Client: An arginine ringed by binder side chains marks this site on a transcriptional repressor from Actinomycetota.

The target sequence: MARPSHVRDAVREVIADSSRHDWSIDDLTAELAARGVAADFSSVFRALAFLEAEGAVSRVELGDGKARFEPTHGHHEHVRCESCGAVAAVPGCLLEAARPEVERQTGFSITGHSLLFTGLCSECAR

The starting minibinder, 90 residues long: GEFDFAETYNAVANGKGTAEGAKKLLRFAKKDEREYLRENRREIREAKSKKDREELREDKKNYLEDQEVMTAWIRRQIKKLKAKEARAAQ

Predicted structure:
């Protein structure tokens, strides 16, 4: 088994490097194994508890009976119907996948963004 | 076996567990901690260099930091589930 500090660092890297916002502990365990980091479920859970407490990851409710995690900066964007005013949350963060590339190209450490879509809901688009 | 840590954790984390299940998570965490500390102490005793001993002490520090956060979370779930079960029994 990998040492505790290595497991914590590896989980942080996997979540930070990925566009996913729905990681289960089983998913993380499999990804760590793919990266050569041997960790069992409890070790990953322990790492996530620490990362959640320091504000690096957040728990997500997806209704499938599994605890799920995303980067704390993983947030929902909004789309507003310009005809009827209906608002929907866009699941996941559409710009998080772009963050590493923007940082690579600019040399900036990105700390936030704002994004609002407008358009027509399914009822108004008919 | 009859105790599945992953299954029990997922049930507790999604509010579908029981206080007894959450207590089993805590007992597992405490057993894991005792085994870890026993092994870490043995490794420090047997280490052949100052650098190796320093690494083992830092490893212990990181383990205990993570463990404390994890067990605090489990204890909060035990409290929540006990209260929920007490209300359901009324």
């Amino acid at each position: 088994m990998a040492r505790p500090s290595h497991v914590r660092d590896a989980v942080r890297e996997v979540i930070a490097d990925s566009s996913r916002h729905d990681w289960s502990i089983d998913d993380l365990t499999a990804e760590l194994a793919a990266r050569g980091v041997a960790a069992d479920f409890s070790s990953v859970f322990r790492a996530l508890a620490f990362l959640e407490a320091e504000g690096a990851v957040s728990r997500v409710e997806l209704g499938d009976g599994k605890a799920r995690f995303e980067p704390t900066h993983g947030h929902h964007e909004h789309v507003r119907c310009e005809s009827c005013g209906a608002v929907a949350a866009v699941p996941g963060c559409l710009l998080e996948a772009a963050r590493p590339e923007v940082e690579r190209q600019t040399g900036f450490s990105i700390t936030g963004h704002s994004l609002l879509f407008t358009g027509l809901c399914s009822e108004c688009a008919r | 076996g009859e105790f599945d840590f992953a299954e029990t954790y997922n049930a507790v984390a999604n509010g579908k567990g029981t206080a007894e299940g959450a207590k089993k998570l805590l007992r597992f965490a405490k057993k894991d901690e005792r085994e870890y500390l026993r092994e870490n102490r043995r490794e420090i005793r047997e280490a052949k260099s100052k650098k190796d001993r320093e690494e083992l002490r830092e490893d212990k520090k990181n383990y205990l930091e993570d463990q404390e956060v994890m067990t605090a979370w489990i204890r909060r779930q035990i409290k929540k589930l006990k209260a929920k079960e007490a209300r359901a029994a009324q």

What surrounds that arginine?

Consultant: It is target Arg46, on a helix that also presents Phe41, Phe45 and Phe50. The binder's first helix covers target Phe41, while its third runs past Arg46 and meets the target's N-terminal Arg3, Pro4 and Arg8. All structures and effects on binding here are a prediction model's judgments of the interface, not measurements.

Client: Each step edits the running best, initially the starting binder. What do Y9W, D32K and D59A do?

Consultant: The modelled interface deteriorates sharply. Binder Tyr9 originally sits among target Ile25, Phe41, Phe45 and Ala67, binder Asp32 pairs with target Arg46, and binder Asp59 rests against target Arg3 and Pro4. The variant cannot be placed reliably, so the damage cannot be traced to any one edit.

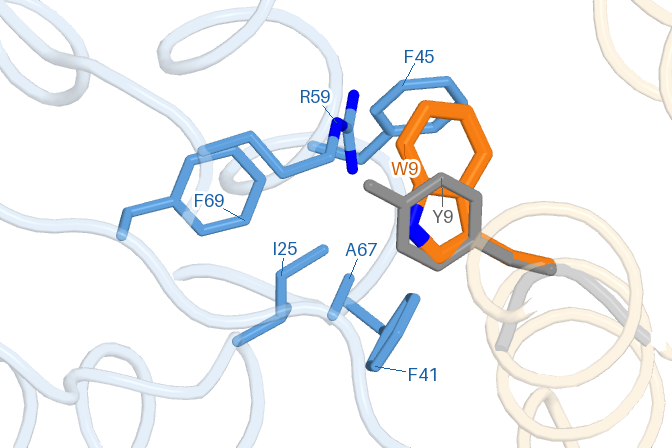
Y9W laid onto the earlier pose near target Phe41 and Phe45, with the old side chain gray, the new one orange and target residues blue. Dashes in these pictures mark polar contacts in a single prediction; the text counts only contacts that most of the models share.

Client: What about D66G, in the third helix?

Consultant: The modelled interface improves greatly, making this the running best. Binder Asp66 forms a salt bridge with target Arg8 and presses against Arg46 and Phe50, whereas glycine only grazes them. Binder Asn62 gains a hydrogen bond to target Arg8, and binder Glu43 a salt bridge to target Arg3. Burying the carboxylate may cost more than its salt bridge repays.

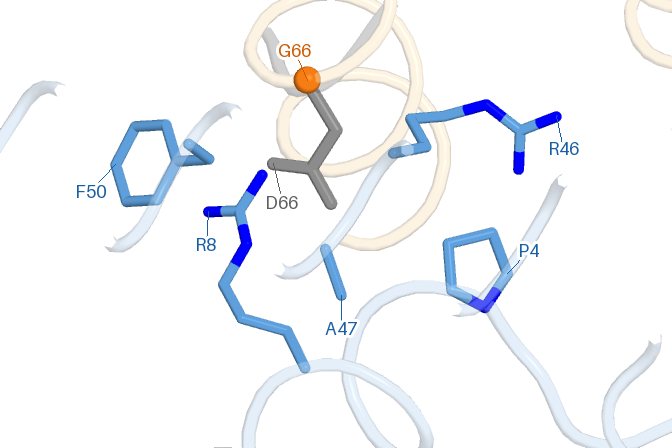
D66G beside target Arg8, Arg46 and Phe50.

Client: And E43D, in the second helix?

Consultant: Here the modelled interface deteriorates, so binder Glu43 stays. Its salt bridge to target Arg3 disappears, and aspartate finds no lasting partner. The charge is the same, but a side chain one carbon shorter probably cannot reach.

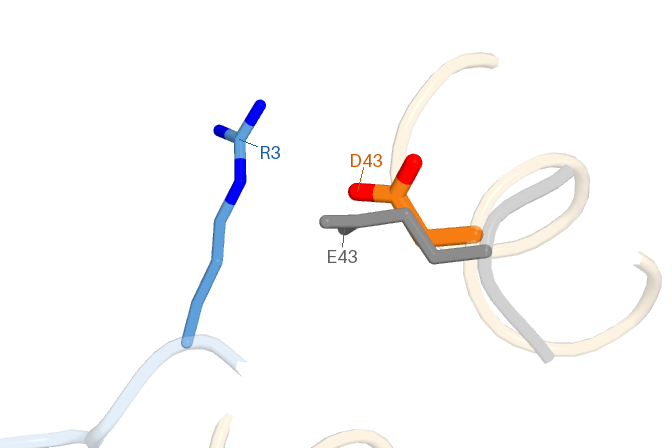
E43D with target Arg3.

Client: How do F5P and N14T fare in the first helix?

Consultant: They improve the modelled interface, and both carry forward. Binder Phe5 touches target Phe41, Ser42 and Phe45, while proline keeps only Phe41. Binder Thr14 still lies against target Gly65 and Lys66, without asparagine's hydrogen bond to the Gly65 backbone. Nearby, binder Asn10 gains packing against target Lys66 and a hydrogen bond to the Ala67 backbone. The helix may settle better against this loop, though neither edit is isolated.

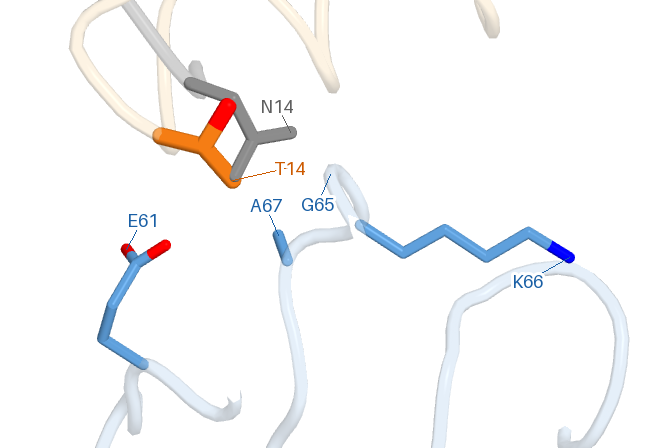
N14T beside target Gly65, Lys66 and Ala67.

Client: What happens with A13S and E65F?

Consultant: The modelled interface deteriorates badly, and both are dropped. Binder Ser13 meets target Ala67 more fully than alanine does. Binder Phe65 retains glutamate's contact with target Phe50 but cannot form its salt bridge to Arg8, and binder Asn62 loses contacts with target Ser5 and Arg8. A looser hold on the target's N-terminal region may be responsible.

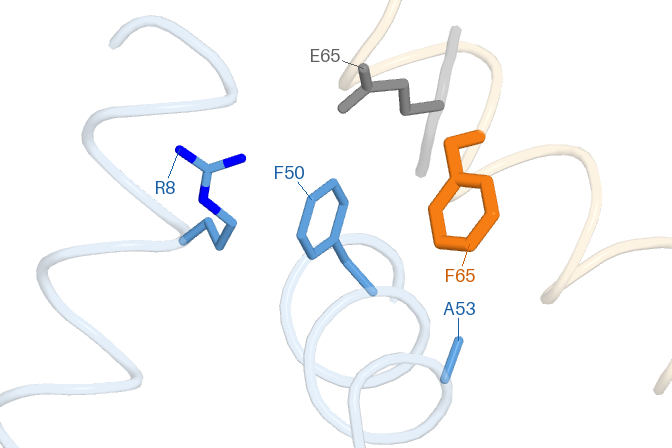
E65F near target Arg8, Phe50 and Ala53.

Client: And A13Y with L25S?

Consultant: This step brings a large deterioration of the modelled interface. Binder Tyr13 leans on target Ala67, which alanine only skims, and serine loses binder Leu25's faint contact with target Phe45. Binder Pro5 and Asn10 also lose packing. The bulky ring might shift the first helix, or losing leucine might weaken the binder's core.

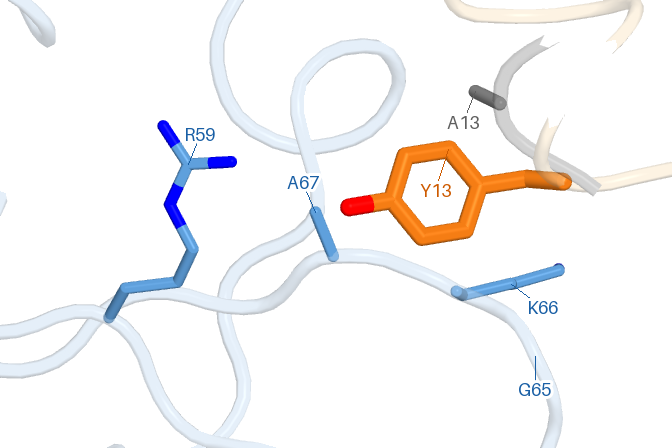
A13Y near target Arg59 and Ala67, with the old binder laid onto the new pose.

Client: What comes of Y9M and Y63R?

Consultant: The modelled interface deteriorates, so neither is kept. Binder Met9 reaches the same hydrophobic target residues as tyrosine, but lacks a flat ring. Binder Arg63 stays against target Pro4 and Arg46, trading tyrosine's hydrogen bond to Arg46 for a close approach of like charges. Either change could contribute.

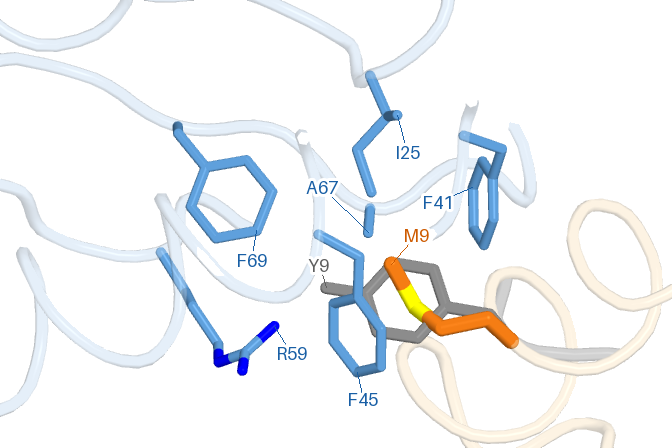
Y9M among target Ile25, Phe41, Phe45 and Ala67.

Client: How about G66Q, V69A and T71V together?

Consultant: The modelled interface improves, and all three join the running best. Binder Gln66 fills the space beside target Arg46 and Phe50 and hydrogen-bonds to the Pro4 backbone. Binder Ala69 touches target Ala49 and Phe50, where valine touches Ala49 and Ala53. Binder position 71 has no stable target contact either way. A neutral amide plausibly suits position 66, but the gain belongs to the set, and comes despite binder Glu65 losing its salt bridge to target Arg8.

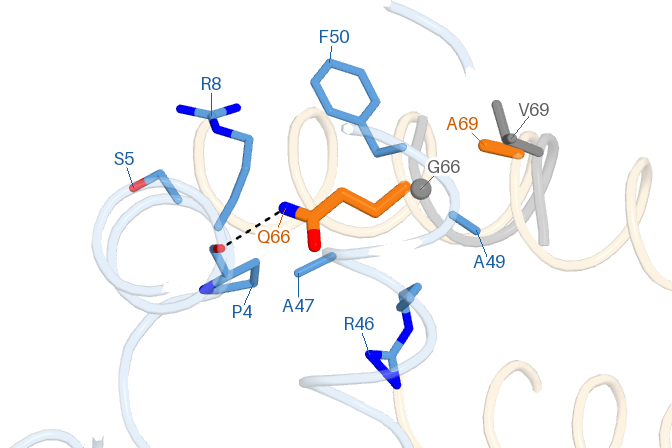
G66Q and V69A near target Pro4, Arg46, Ala49 and Phe50.

Client: What do the lysines of D59K and Q66K do?

Consultant: They make the modelled interface deteriorate severely. Binder Asp59's packing and salt bridge with target Arg3 vanish, and binder Lys66 lies against target Arg8, Arg46 and Phe50 without glutamine's hydrogen bond. Added positive charge probably suits this arginine-rich surface poorly, and both edits are discarded.

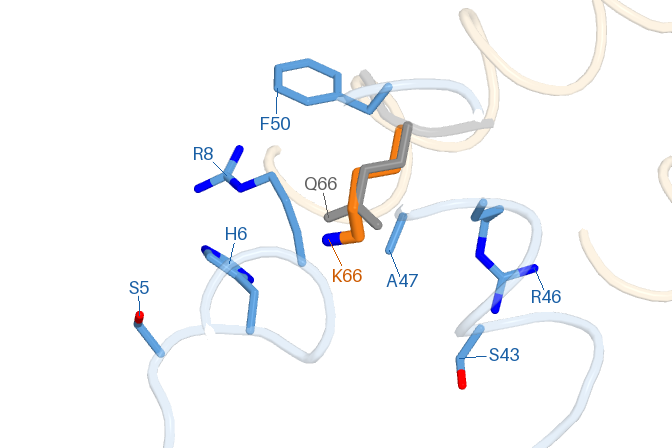
Q66K among target Arg8, Arg46 and Phe50.

Client: And F28D by itself?

Consultant: The modelled interface is essentially unchanged, and the running best stands. Binder Phe28, in the second helix, touches target Phe41, while aspartate makes no persistent contact. That aromatic packing appears dispensable.

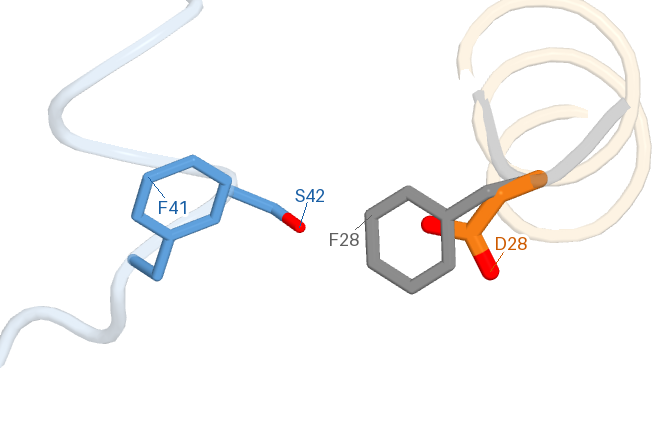
F28D beside target Phe41 and Ser42.

Client: What about D59E?

Consultant: The modelled interface holds level, so aspartate stays. Binder Glu59 still lies against target Arg3 and Pro4, exchanging the Arg3 salt bridge for hydrogen bonds to target Ser5. Binder Tyr36 also reaches target Pro4. The gains and the loss seem to balance.

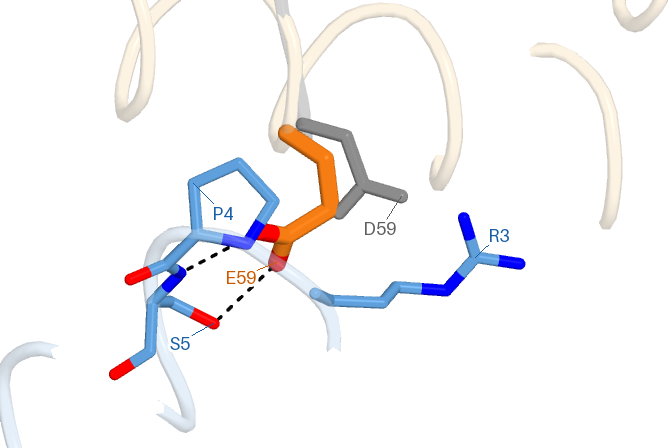
D59E with target Arg3, Pro4 and Ser5.

Client: Suppose the edits are N10L, E55D and D59S?

Consultant: Then the modelled interface deteriorates steeply, and none is retained. Leucine's side chain cannot reproduce binder Asn10's hydrogen bond to the target Ala67 backbone. Binder Glu55 and Asp59 both form salt bridges with target Arg3, which their replacements hardly reach. Losing polar anchors in separate parts of the site at once is a likely cause.

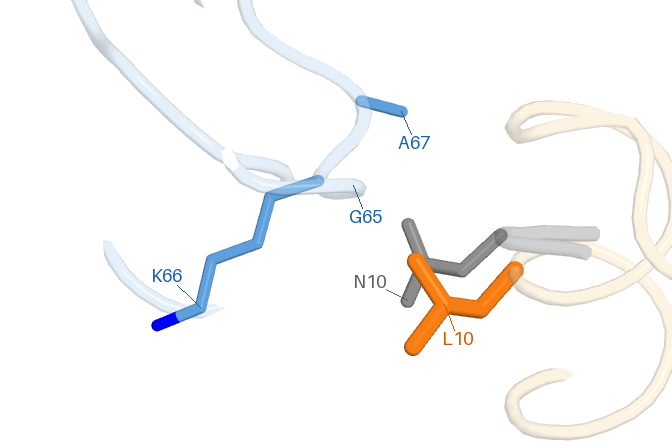
N10L beside target Gly65, Lys66 and Ala67.

Client: What is the effect of F28Y with I74R?

Consultant: The modelled interface deteriorates. Binder Tyr28 leaves target Phe41 and just brushes Ser42, while binder Arg74 gives up most of isoleucine's contact with target Phe45. Binder Pro5, Tyr9 and Trp73 also lose packing against these phenylalanines. Since position 28 tolerates aspartate, suspicion falls on the charge introduced beside target Phe45, though that edit is not isolated.

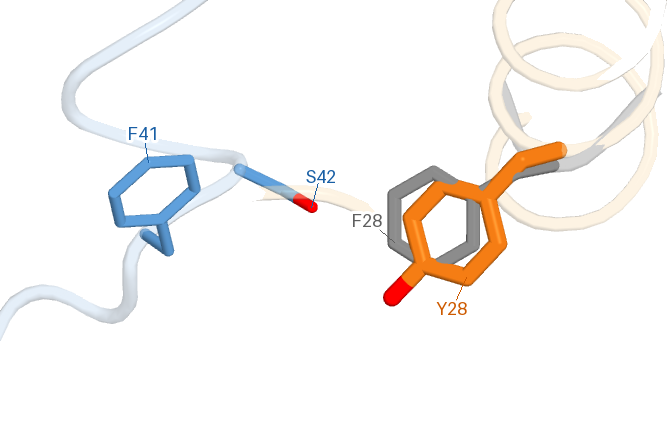
F28Y near target Phe41 and Ser42.

Client: And D59W, Y63D and W73K?

Consultant: The modelled interface deteriorates drastically, with no trustworthy placement of the binder. The edits remove binder Asp59's pairing with target Arg3, binder Tyr63's ring against target Pro4 and Arg46, and binder Trp73's ring against target Phe45 and Arg59. What the replacements touch is unknown.

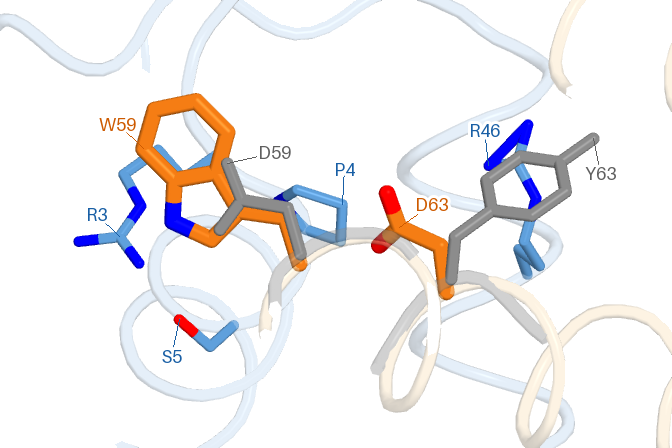
D59W and Y63D laid onto the earlier pose near target Arg3, Pro4 and Arg46.

Client: How do T14N and Q67M compare with the running best?

Consultant: They leave the modelled interface about the same and are not adopted. Binder Asn14 hydrogen-bonds to the backbone of target Gly65 and Lys66, in place of threonine's packing. Binder Met67 rests against target Arg46 as glutamine does. Both positions seem to allow alternatives.

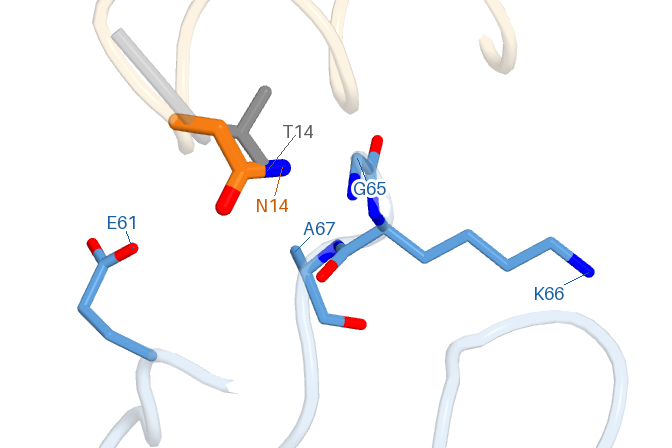
T14N beside target Gly65 and Lys66.

Client: What if A6E accompanies Y63R?

Consultant: The modelled interface shows no real change, so neither carries forward. Binder Glu6 keeps alanine's contact with target Phe41 but approaches the similarly charged Asp26. Binder Arg63, like tyrosine, meets target Pro4 and Arg46, despite possible repulsion. This tolerance hints that Y9M is the costlier partner in the earlier pairing, although the backgrounds differ.

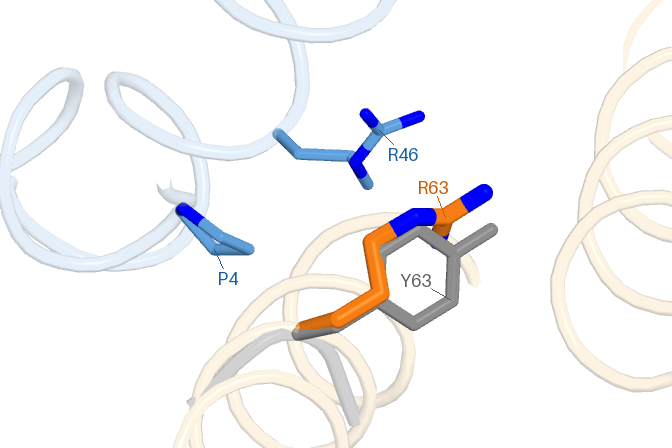
Y63R with target Pro4 and Arg46.

Client: And Y9F with D59L?

Consultant: With these, the modelled interface deteriorates. Binder Phe9 preserves tyrosine's packing and adds target Phe69. Binder Leu59 still touches target Arg3 but loses the salt bridge and the Pro4 contact, and binder Asn62 loses its hydrogen bond to target Arg8. The contacts point toward position 59, without excluding a role for the missing tyrosine hydroxyl.

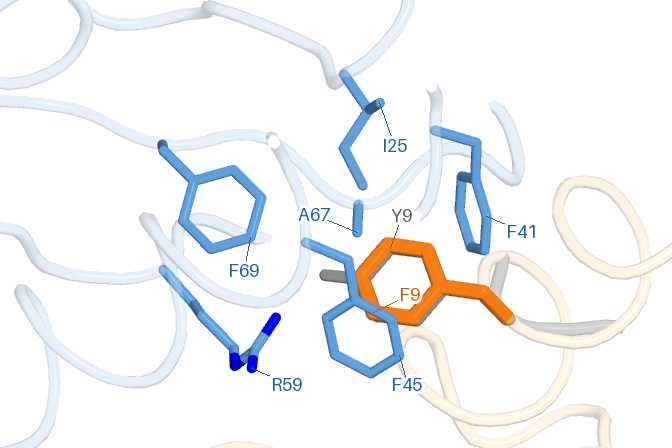
Y9F among target Ile25, Phe41, Phe45 and Phe69.

Client: What about A6K and E55I?

Consultant: The modelled interface stays much as it is, and the running best is retained. Binder Lys6 adds a salt bridge to target Asp26 while still touching Phe41, and isoleucine forfeits binder Glu55's bridge to target Arg3. These may cancel, or both may matter little.

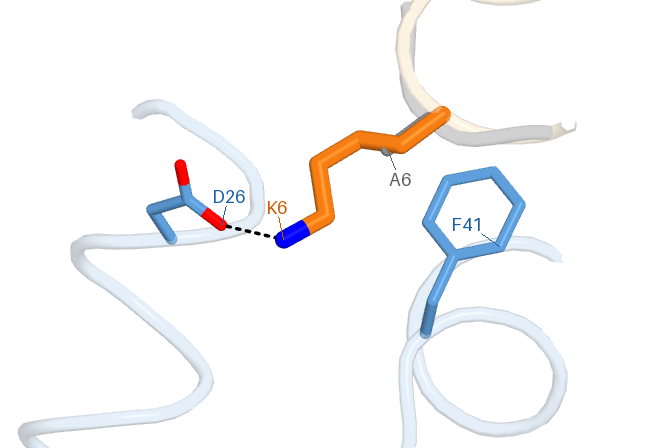
A6K beside target Asp26 and Phe41.

Client: What does F28N do?

Consultant: It makes no appreciable difference to the modelled interface, so binder Phe28 remains. Asparagine loses the contact with target Phe41. Elsewhere, binder Tyr9 gains a hydrogen bond to target Arg59, and binder Asp32 loses its salt bridge to target Arg46. Again, the ring at position 28 looks optional.

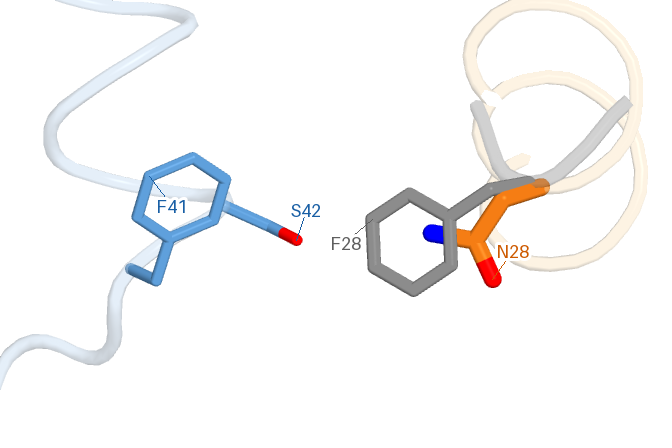
F28N near target Phe41 and Ser42.

Client: Which design is best overall?

Consultant: The one carrying F5P, N14T, D66Q, V69A and T71V relative to the start. Its modelled interface is greatly improved and confidently predicted.

Its sequence: GEFDPAETYNAVATGKGTAEGAKKLLRFAKKDEREYLRENRREIREAKSKKDREELREDKKNYLEQQEAMVAWIRRQIKKLKAKEARAAQ

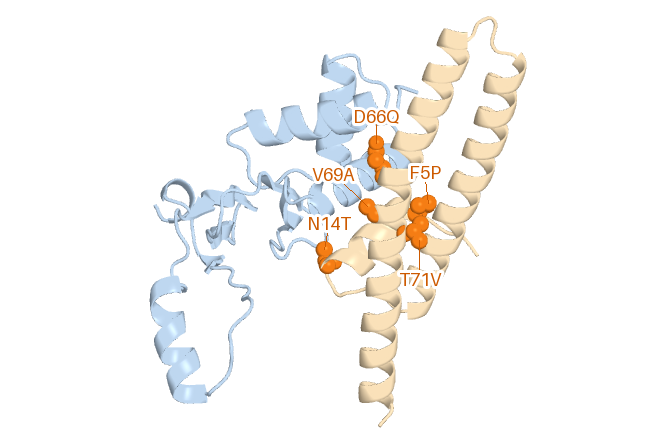
The whole final complex, with the target pale blue, the binder pale orange and side chains that differ from the start as orange spheres.

Client: So what does this target want from a binder?

Consultant: The predictions favor hydrophobic cover for target Phe41 and Phe45, supplied by binder Tyr9, Met70, Trp73 and Ile74, with binder Asn10 hydrogen-bonding to the neighboring target loop. They favor an acidic residue at binder position 59, facing target Arg3, and binder Asn62 within hydrogen-bonding reach of target Arg8. Beside target Arg46 and Phe50, binder position 66 does best uncharged: glycine far outperforms aspartate, and glutamine, accompanied by Ala69 and Val71, does better still.

Binder positions 6, 14, 28 and 67 appear permissive. The predictions disfavor shortening an acid that reaches target Arg3, as in E43D. They also disfavor combinations that put lysines against the target's N-terminal arginines, place charge beside target Phe45, enlarge binder Ala13 or strip several polar anchors, though those warnings rest on grouped edits.